# Tuning a nanobody against a Burkholderiales acetyltransferase

Target acetyltransferase: MHITISTPTDEQVRTGALGRRLRLYNHSFVGEYPEQQYIRLDARDGNGRLLGGLRGFVFLYWLNVEVLFVEEDARGAGLGSRLLAEAERQAVALGAKNAKLDTFEWQAREFYARHGYEVYARIDDYAPGYWLAYMKKTLAR

Starting nanobody: QVQLVESGGGLVQPGRSLRLSCAASGYTISNNAMAWYRQAPGKQRELVASILSSGTTNYADSVKGRFTISRDNGKNTVYLQMNSLKPEDTAVYYCNVVTPNYWGQGTQVTVSS

Co-folded model of the target and the binder:
């Protein structure tokens, strides 16, 4: 059989065909599970300016926090904490029992630690001289 | 404009049942996770039950086996069947579209002799 390995177009990637096939395979081990559920939060002022936000998803009973960002001039008012708390609340309603994320050494490890996240793995020298930490938290019983 | 309207609350004796309804308008809920929350006086609002668009349900430990969440997409409505009610279930019950996070006004449930 002749097999060609090639680069797909963006449109071919967007069909999601590989992900669907892998999902069906996974169902044979753990049964059917819900599709990934996105959590998307924006924080805006009275004029509609974006001050910060959160992007994440729930998959296989885990919240994955991909992005949490607050503009420098909006810091100090607990906005990051409010965004994280709302994401965790939505995630529990979507069936999540746990949350996980990663964060660079120069980012917000102590912020997440104050919110009950623990480091469970770390890659030293992810960038030269800096680590990347993987953190997790139990959300609900 | 999105509206969620809860109904079916009231005063009941311990051990009895109530069925709450949440009718949605201005938004079709068939593709969304729906939830019921409750808030007792002096306490934080807490998740009671949720139902995903797939039909998968989740329950707070305190209500498992007594409460059942269901949906009727044809009526654009979510229900909470509450059996074996206890005084501890007394609260305002809120309907929620989990994402993008719409809330109803709430309906009072009071379980008392």
């Amino acid at each position: 059989m002749h097999i060609t390995i090639s680069t797909p177009t963006d449109e071919q990637v967007r069909t999601g065909a590989l992900g669907r096939r892998l999902r069906l395979y996974n169902h044979s081990f753990v049964g059917e599970y819900p599709e990934q559920q996105y959590i998307r939060l924006d924080a805006r002022d009275g004029n509609g300016r974006l001050l910060g936000g959160l992007r994440g998803f729930v998959f296989l009973y885990w919240l994955n926090v991909e992005v949490l960002f607050v503009e420098e001039d909006a810091r100090g008012a607990g906005l990051g904490s409010r965004l994280l708390a709302e994401a965790e609340r939505q995630a529990v309603a979507l069936g999540a029992k746990n949350a996980k994320l990663d964060t660079f050494e120069w980012q917000a490890r102590e912020f997440y630690a104050r919110h009950g996240y623990e480091v469970y793995a770390r890659i030293d020298d992810y960038a030269p001289g800096y680590w990347l930490a993987y953190m997790k938290k139990t959300l609900a019983r | 404009q999105v509206q969620l309207v809860e109904s079916g609350g009231g005063l009941v004796q311990p051990g009895r049942s109530l069925r709450l309804s949440c009718a949605a308008s201005g938004y079709t809920i068939s593709n969304n996770a729906m939830a019921w929350y409750r808030q007792a006086p002096g306490k934080q609002r807490e998740l009671v039950a949720s139902i995903l668009s797939s039909g998968t349900t989740n329950y707070a430990d305190s209500v498992k086996g007594r409460f059942t969440i269901s949906r009727d997409n044809g009526k654009n409505t979510v229900y909470l069947q509450m059996n074996s009610l206890k005084p501890e279930d007394t609260a305002v019950y809120y309907c929620n579209v989990v994402t993008p996070n719409y809330w109803g006004q709430g309906t009072q449930v009071t379980v008392s002799s």

The site centers on a target helix, where E86, R89 and Q90 form a polar patch beside hydrophobic V92, A93 and L94. Numbering is sequential along each chain, without an antibody scheme.

In the binder's CDR3, N101 hydrogen-bonds to target E86 and T99 to target Q90, while V98 rests on the helix. In CDR2, S50 hydrogen-bonds to the backbone of target A93, and L52 and T56 meet target loop residue P34. Framework residues Y37 and L47 also lie against the helix.

All structures and binding effects here are computed, and none has been tested experimentally. The starting nanobody serves as the first lead.

## 1. Positions 35 and 101

The variant with A to I at position 35 and N to L at position 101 seems, by prediction, to bind far less strongly than the current lead. Binder A35, in CDR1, only grazes target A93, while N101 hydrogen-bonds to target E86. Leucine cannot make that bond, and isoleucine needs more room than alanine. Either could matter, but the variant has no reliable modeled placement.

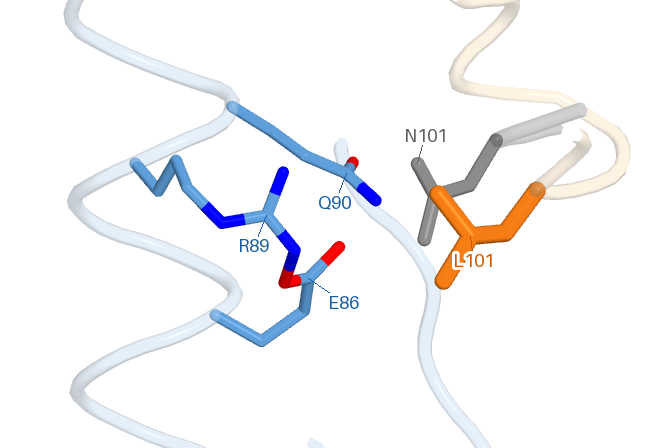
N to L at position 101, overlaid on the earlier pose near target E86, R89 and Q90, with the old side chain gray, the new one orange and target residues blue. Each close-up shows one of several predicted models, with close polar atoms joined by dashes; only those that persist from model to model count as bonds in the text.

## 2. Positions 98 and 101

With V to P at position 98 and N to D at position 101, the binder is predicted to associate far less readily than the current lead. Binder V98 sits against target Q90, A93 and L94. Proline may distort CDR3 there, while aspartate brings a negative charge near target E86. The modeled complex is too uncertain to separate these effects.

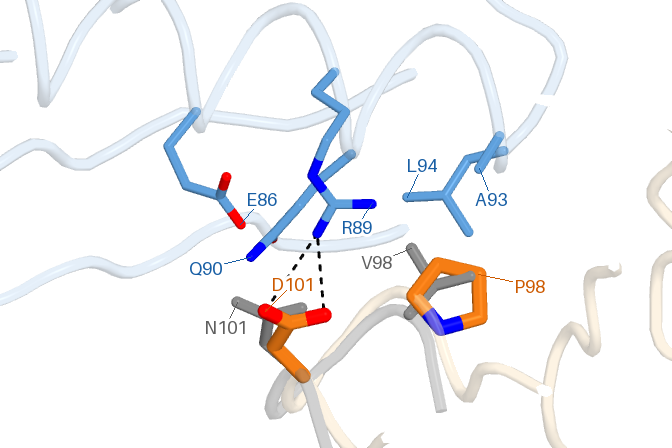
V to P at position 98 and N to D at position 101, with target E86, R89, Q90, A93 and L94.

## 3. Positions 58 and 101

The predicted outcome of N to F at position 58 and N to D at position 101 is improved engagement. In CDR2, N58 only brushes the target, whereas phenylalanine lies against target Y61, L94 and G95, plausibly burying nonpolar surface. Binder D101 exchanges the hydrogen bond to target E86 for a salt bridge with target R89, although the like charge of E86 stays close.

Both mutations enter the current lead. Since aspartate is tolerated here, proline is the likelier cause of the loss in trial 2.

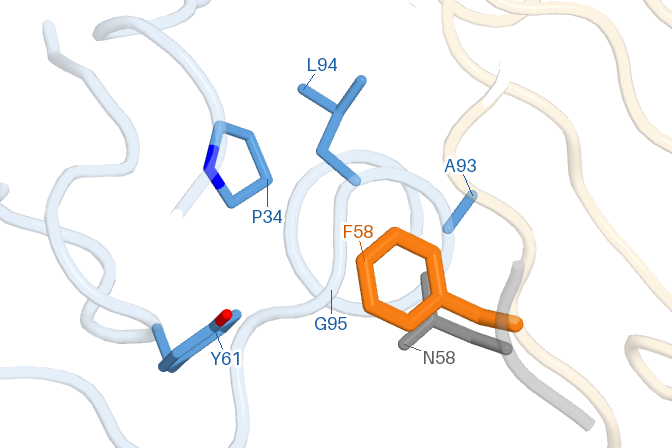
N to F at position 58, with target P34, Y61, A93, L94 and G95.

## 4. Positions 33 and 58

The binder bearing A to Y at position 33 and F to Y at position 58 is predicted to fall far short of the current lead. Binder A33 lightly touches target L94, so a large ring may crowd that spot. At position 58, the added hydroxyl may be costly to bury. Without a dependable pose, both explanations remain tentative.

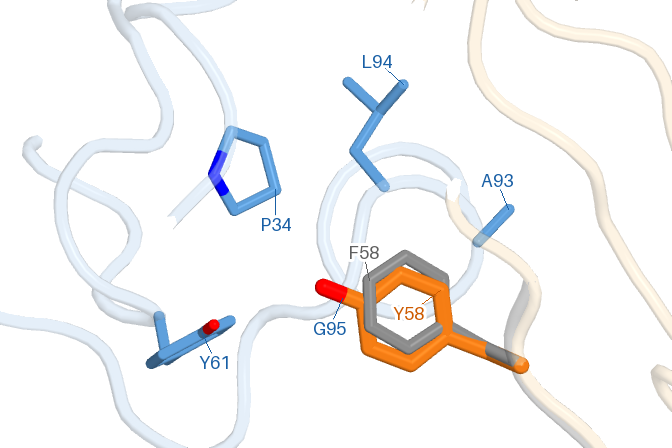
F to Y at position 58, overlaid on the earlier pose near target Y61, L94 and G95.

## 5. Positions 52 and 59

If L to V at position 52 and Y to M at position 59 are introduced, the target is expected to find the binder a far looser partner. Binder L52 spans target P34 and L94, and the shorter valine may not reach both. Binder Y59 has no consistent target contact but could support CDR2. No convincing complex emerges to test either idea.

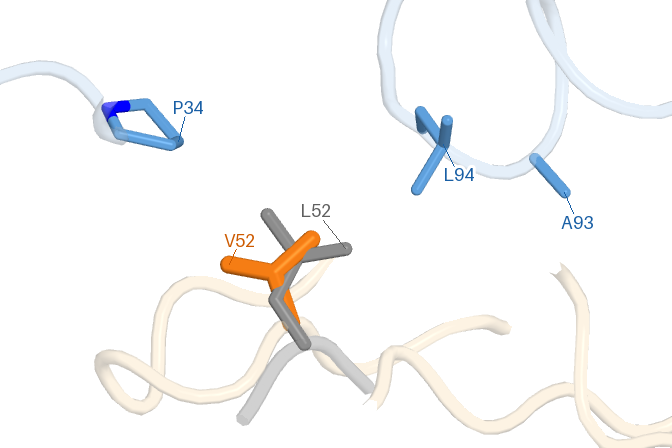
L to V at position 52, with target P34, A93 and L94.

## 6. Positions 50 and 99

The variant with S to G at position 50 and T to Y at position 99 appears in the model to bind far more weakly than the current lead, and its placement is uncertain. Glycine removes the serine hydroxyl, the likely partner of the target A93 backbone. Binder T99 only skims target Y38 and Q90 in this lead, and tyrosine may be too bulky there.

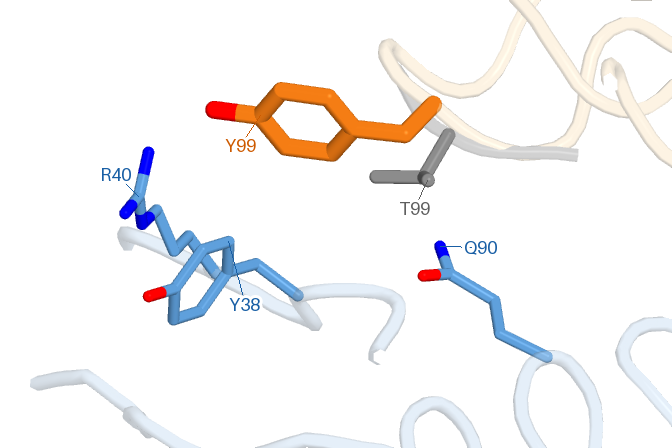
T to Y at position 99, overlaid on the earlier pose near target Y38, R40 and Q90.

## 7. Positions 96 and 101

With N to W at position 96 and D to R at position 101, the binder is predicted to associate far less readily than the current lead. Binder R101 forms a salt bridge with target E86, replacing the one to R89. Tryptophan leans on target R89, which N96 hardly reaches, but binder W103 loses its own contact with that arginine. The new interactions apparently fail to repay the disruption around target R89.

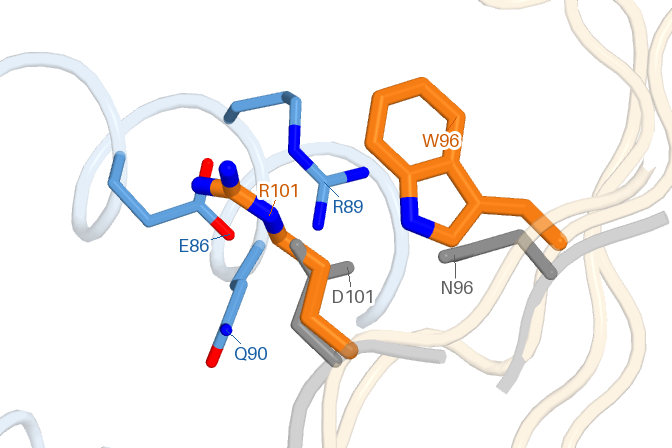
D to R at position 101 and N to W at position 96, with target E86, R89 and Q90.

## 8. Positions 32 and 101

The computed outcome of N to D at position 32 and D to E at position 101 is an improvement in binding. Binder position 32, in CDR1, makes no lasting target contact before or after. Binder E101 keeps the salt bridge to target R89 and remains near target E86. Its extra methylene may ease the geometry, but the contacts do not explain the gain. Both mutations are carried forward.

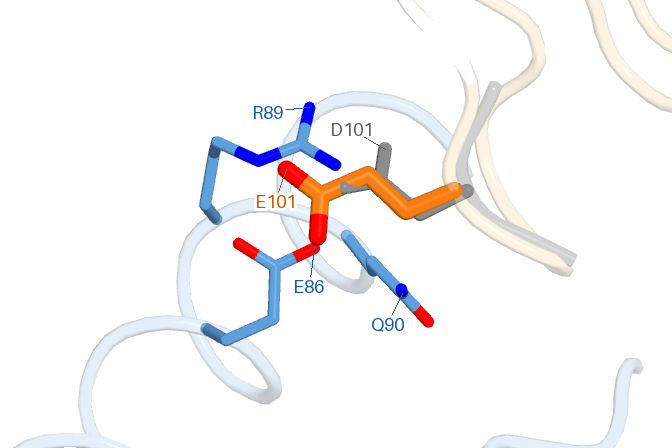
D to E at position 101, with target E86, R89 and Q90.

## 9. Positions 52 and 101

The binder bearing L to V at position 52 and E to Y at position 101 is predicted to underperform the current lead by a wide margin. Valine keeps target P34 but loses L94, and tyrosine rests on target E86 without a salt bridge to R89. Binder F58 also parts from target Y61, and binder T99 loses its hydrogen bond to target Q90, suggesting a wider shift of the interface.

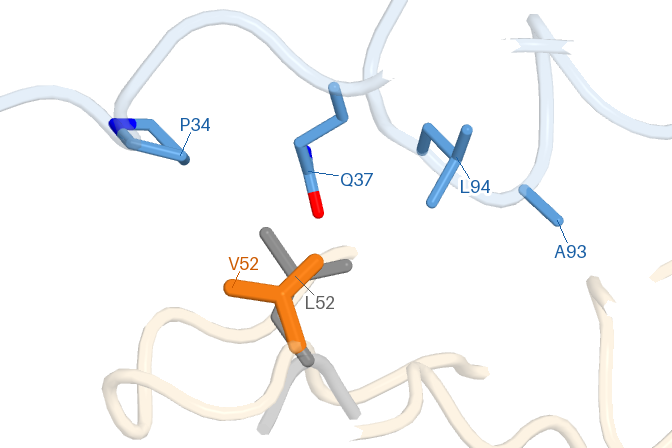
L to V at position 52, with target P34, Q37, A93 and L94.

## 10. Positions 58 and 101

If F to L at position 58 and E to L at position 101 are introduced, the binder is expected to be a much looser partner. No trustworthy pose results. Chemically, leucine offers neither the broad ring that meets target Y61, L94 and G95 nor the charge that pairs with target R89.

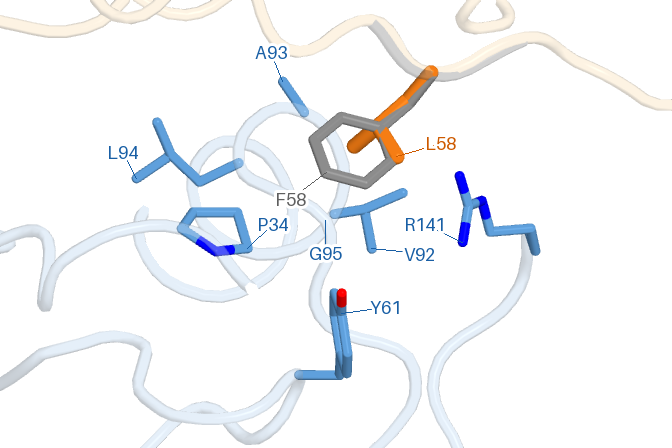
F to L at position 58, overlaid on the earlier pose near target Y61, L94 and G95.

## 11. Positions 52 and 98

The variant with L to I at position 52 and V to E at position 98 seems, by computation, to bind far less strongly than the current lead. Binder V98 covers target Q90, A93 and L94 and makes a backbone hydrogen bond with Q90. Glutamate would probably bury a charge there, while isoleucine's branching may fit target P34 and L94 differently. The variant's binding geometry is unresolved.

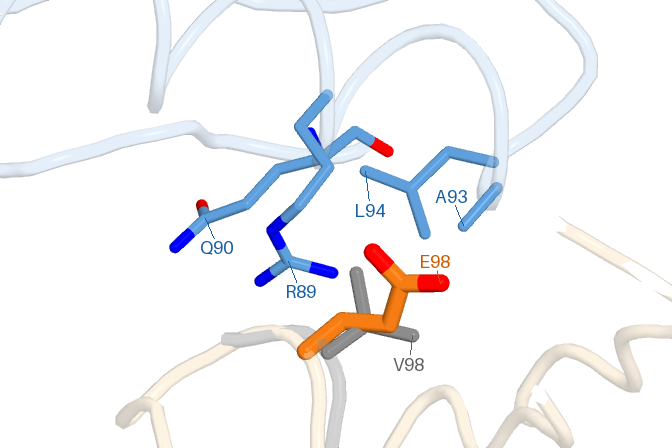
V to E at position 98, overlaid on the earlier pose near target R89, Q90, A93 and L94.

## 12. Positions 50 and 58

With S to E at position 50 and F to L at position 58, the binder is predicted to associate far less readily than the current lead. Binder S50 sits close against target A93, probably leaving little room for a long, charged side chain. The ring beside target Y61 also disappears, and the model settles on no clear arrangement.

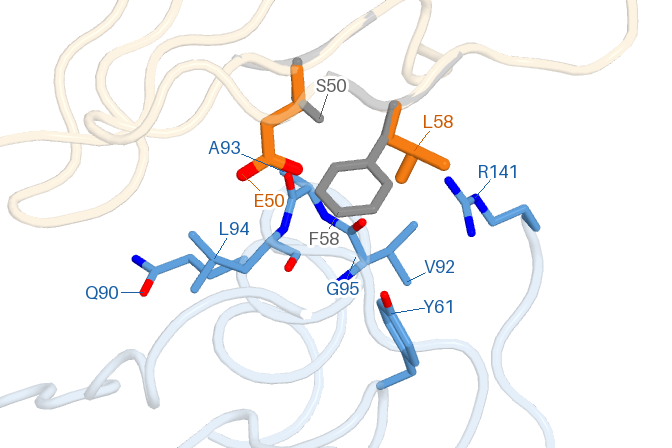
F to L at position 58 and S to E at position 50, overlaid on the earlier pose near target Y61, A93, L94 and G95.

## 13. Positions 54 and 99

The predicted outcome of S to K at position 54 and T to N at position 99 is stronger engagement. In CDR2, S54 has no regular partner, whereas lysine reaches target E35 to form a salt bridge. Binder N99 retains the hydrogen bond to target Q90, adds one to the backbone of target R40 and lies against target I39, linking helix and strand. Either mutation could supply the gain, and both join the current lead.

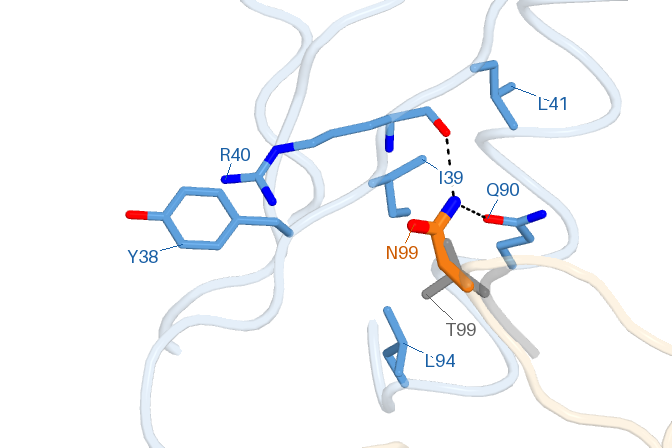
T to N at position 99, with target Y38, I39, R40, L41 and Q90.

## 14. Positions 50 and 58

The binder bearing S to N at position 50 and F to L at position 58 is predicted to perform far worse than the current lead, and cannot be placed reliably. Asparagine can hydrogen-bond but may be too large beside target A93. Leucine at position 58 also features in trials 10 and 12, so losing the ring could account for the result as well.

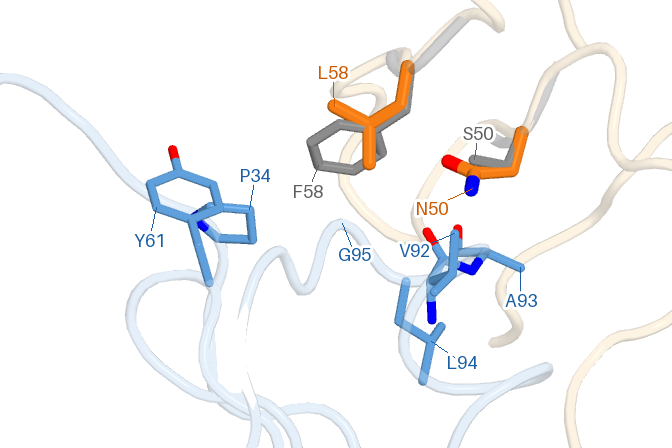
F to L at position 58 and S to N at position 50, overlaid on the earlier pose near target Y61, A93, L94 and G95.

## 15. Positions 50 and 99

If S to P at position 50 and N to S at position 99 are introduced, the target is expected to hold the binder far more loosely. Proline cannot donate a hydrogen bond to target A93 and may strain the binder's backbone. Serine may be too short to link target R40 and Q90. These are chemical inferences, since the modeled complex is doubtful.

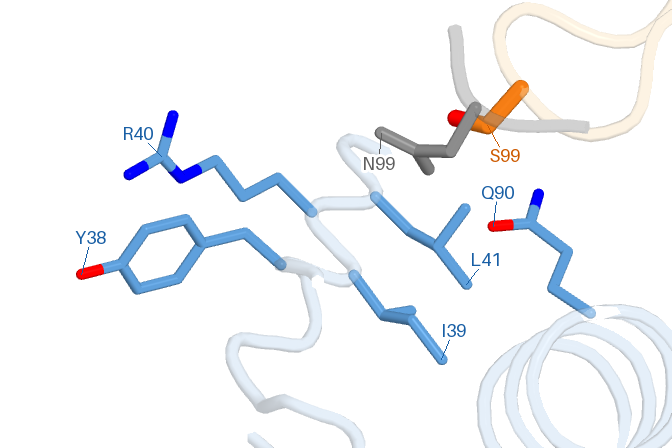
N to S at position 99, with target Y38, I39, R40, L41 and Q90.

## 16. Positions 33 and 99

The variant with A to Y at position 33 and N to D at position 99 appears, by prediction, to bind far less strongly than the current lead, with no well-defined pose. Aspartate keeps asparagine's shape but lacks its side-chain hydrogen-bond donor, which target Q90 or the R40 backbone may need. Tyrosine again risks crowding target L94.

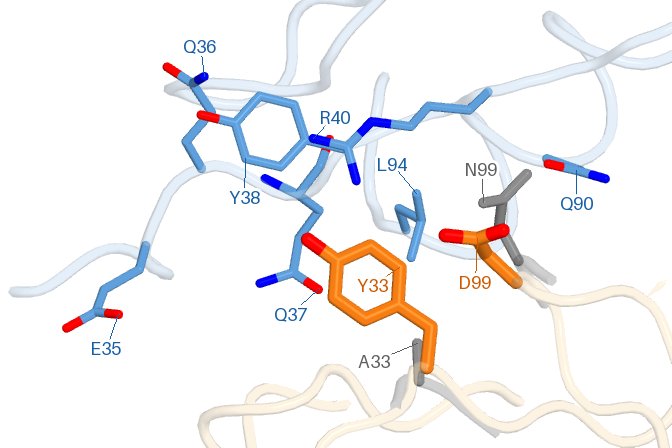
N to D at position 99 and A to Y at position 33, overlaid on the earlier pose near target Y38, R40, Q90 and L94.

## The resulting design

The best design comes from trial 13 and is predicted to bind far better than the start, with a confidently modeled interface. It carries D32, K54, F58, N99 and E101.

Final nanobody: QVQLVESGGGLVQPGRSLRLSCAASGYTISNDAMAWYRQAPGKQRELVASILSKGTTFYADSVKGRFTISRDNGKNTVYLQMNSLKPEDTAVYYCNVVNPEYWGQGTQVTVSS

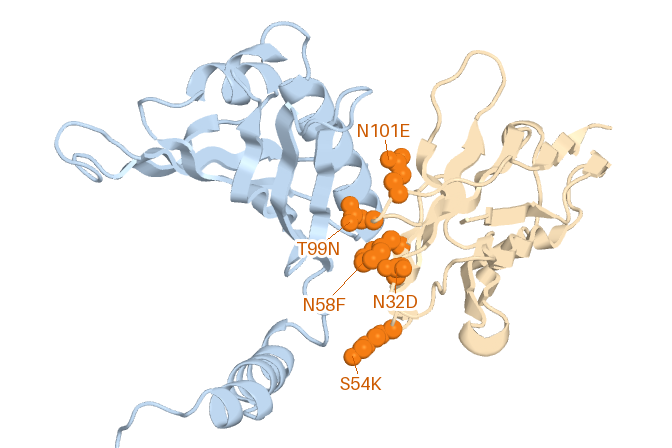
The whole final complex, with the target pale blue, the binder pale orange and side chains that differ from the start as orange spheres.

## What this target wants from a binder

The predictions favor nonpolar cover around target A93 and L94, supplied by binder L47, L52, F58 and V98, with a small hydrogen-bonding serine at position 50. Around this core, they favor an acidic residue at position 101 for target R89, which binder Y37 and W103 also contact. They also favor lysine at position 54 for target E35, and asparagine at position 99 to link target Q90 with the R40 backbone.

The modeled losses argue against replacing binder S50, shortening or rebranching L52, or exchanging F58 for leucine or tyrosine. They also discourage large rings at positions 33, 96 and 99, proline or glutamate at 98, and leucine, tyrosine or arginine at 101. Because every trial pairs two mutations, each preference at a single position remains an inference.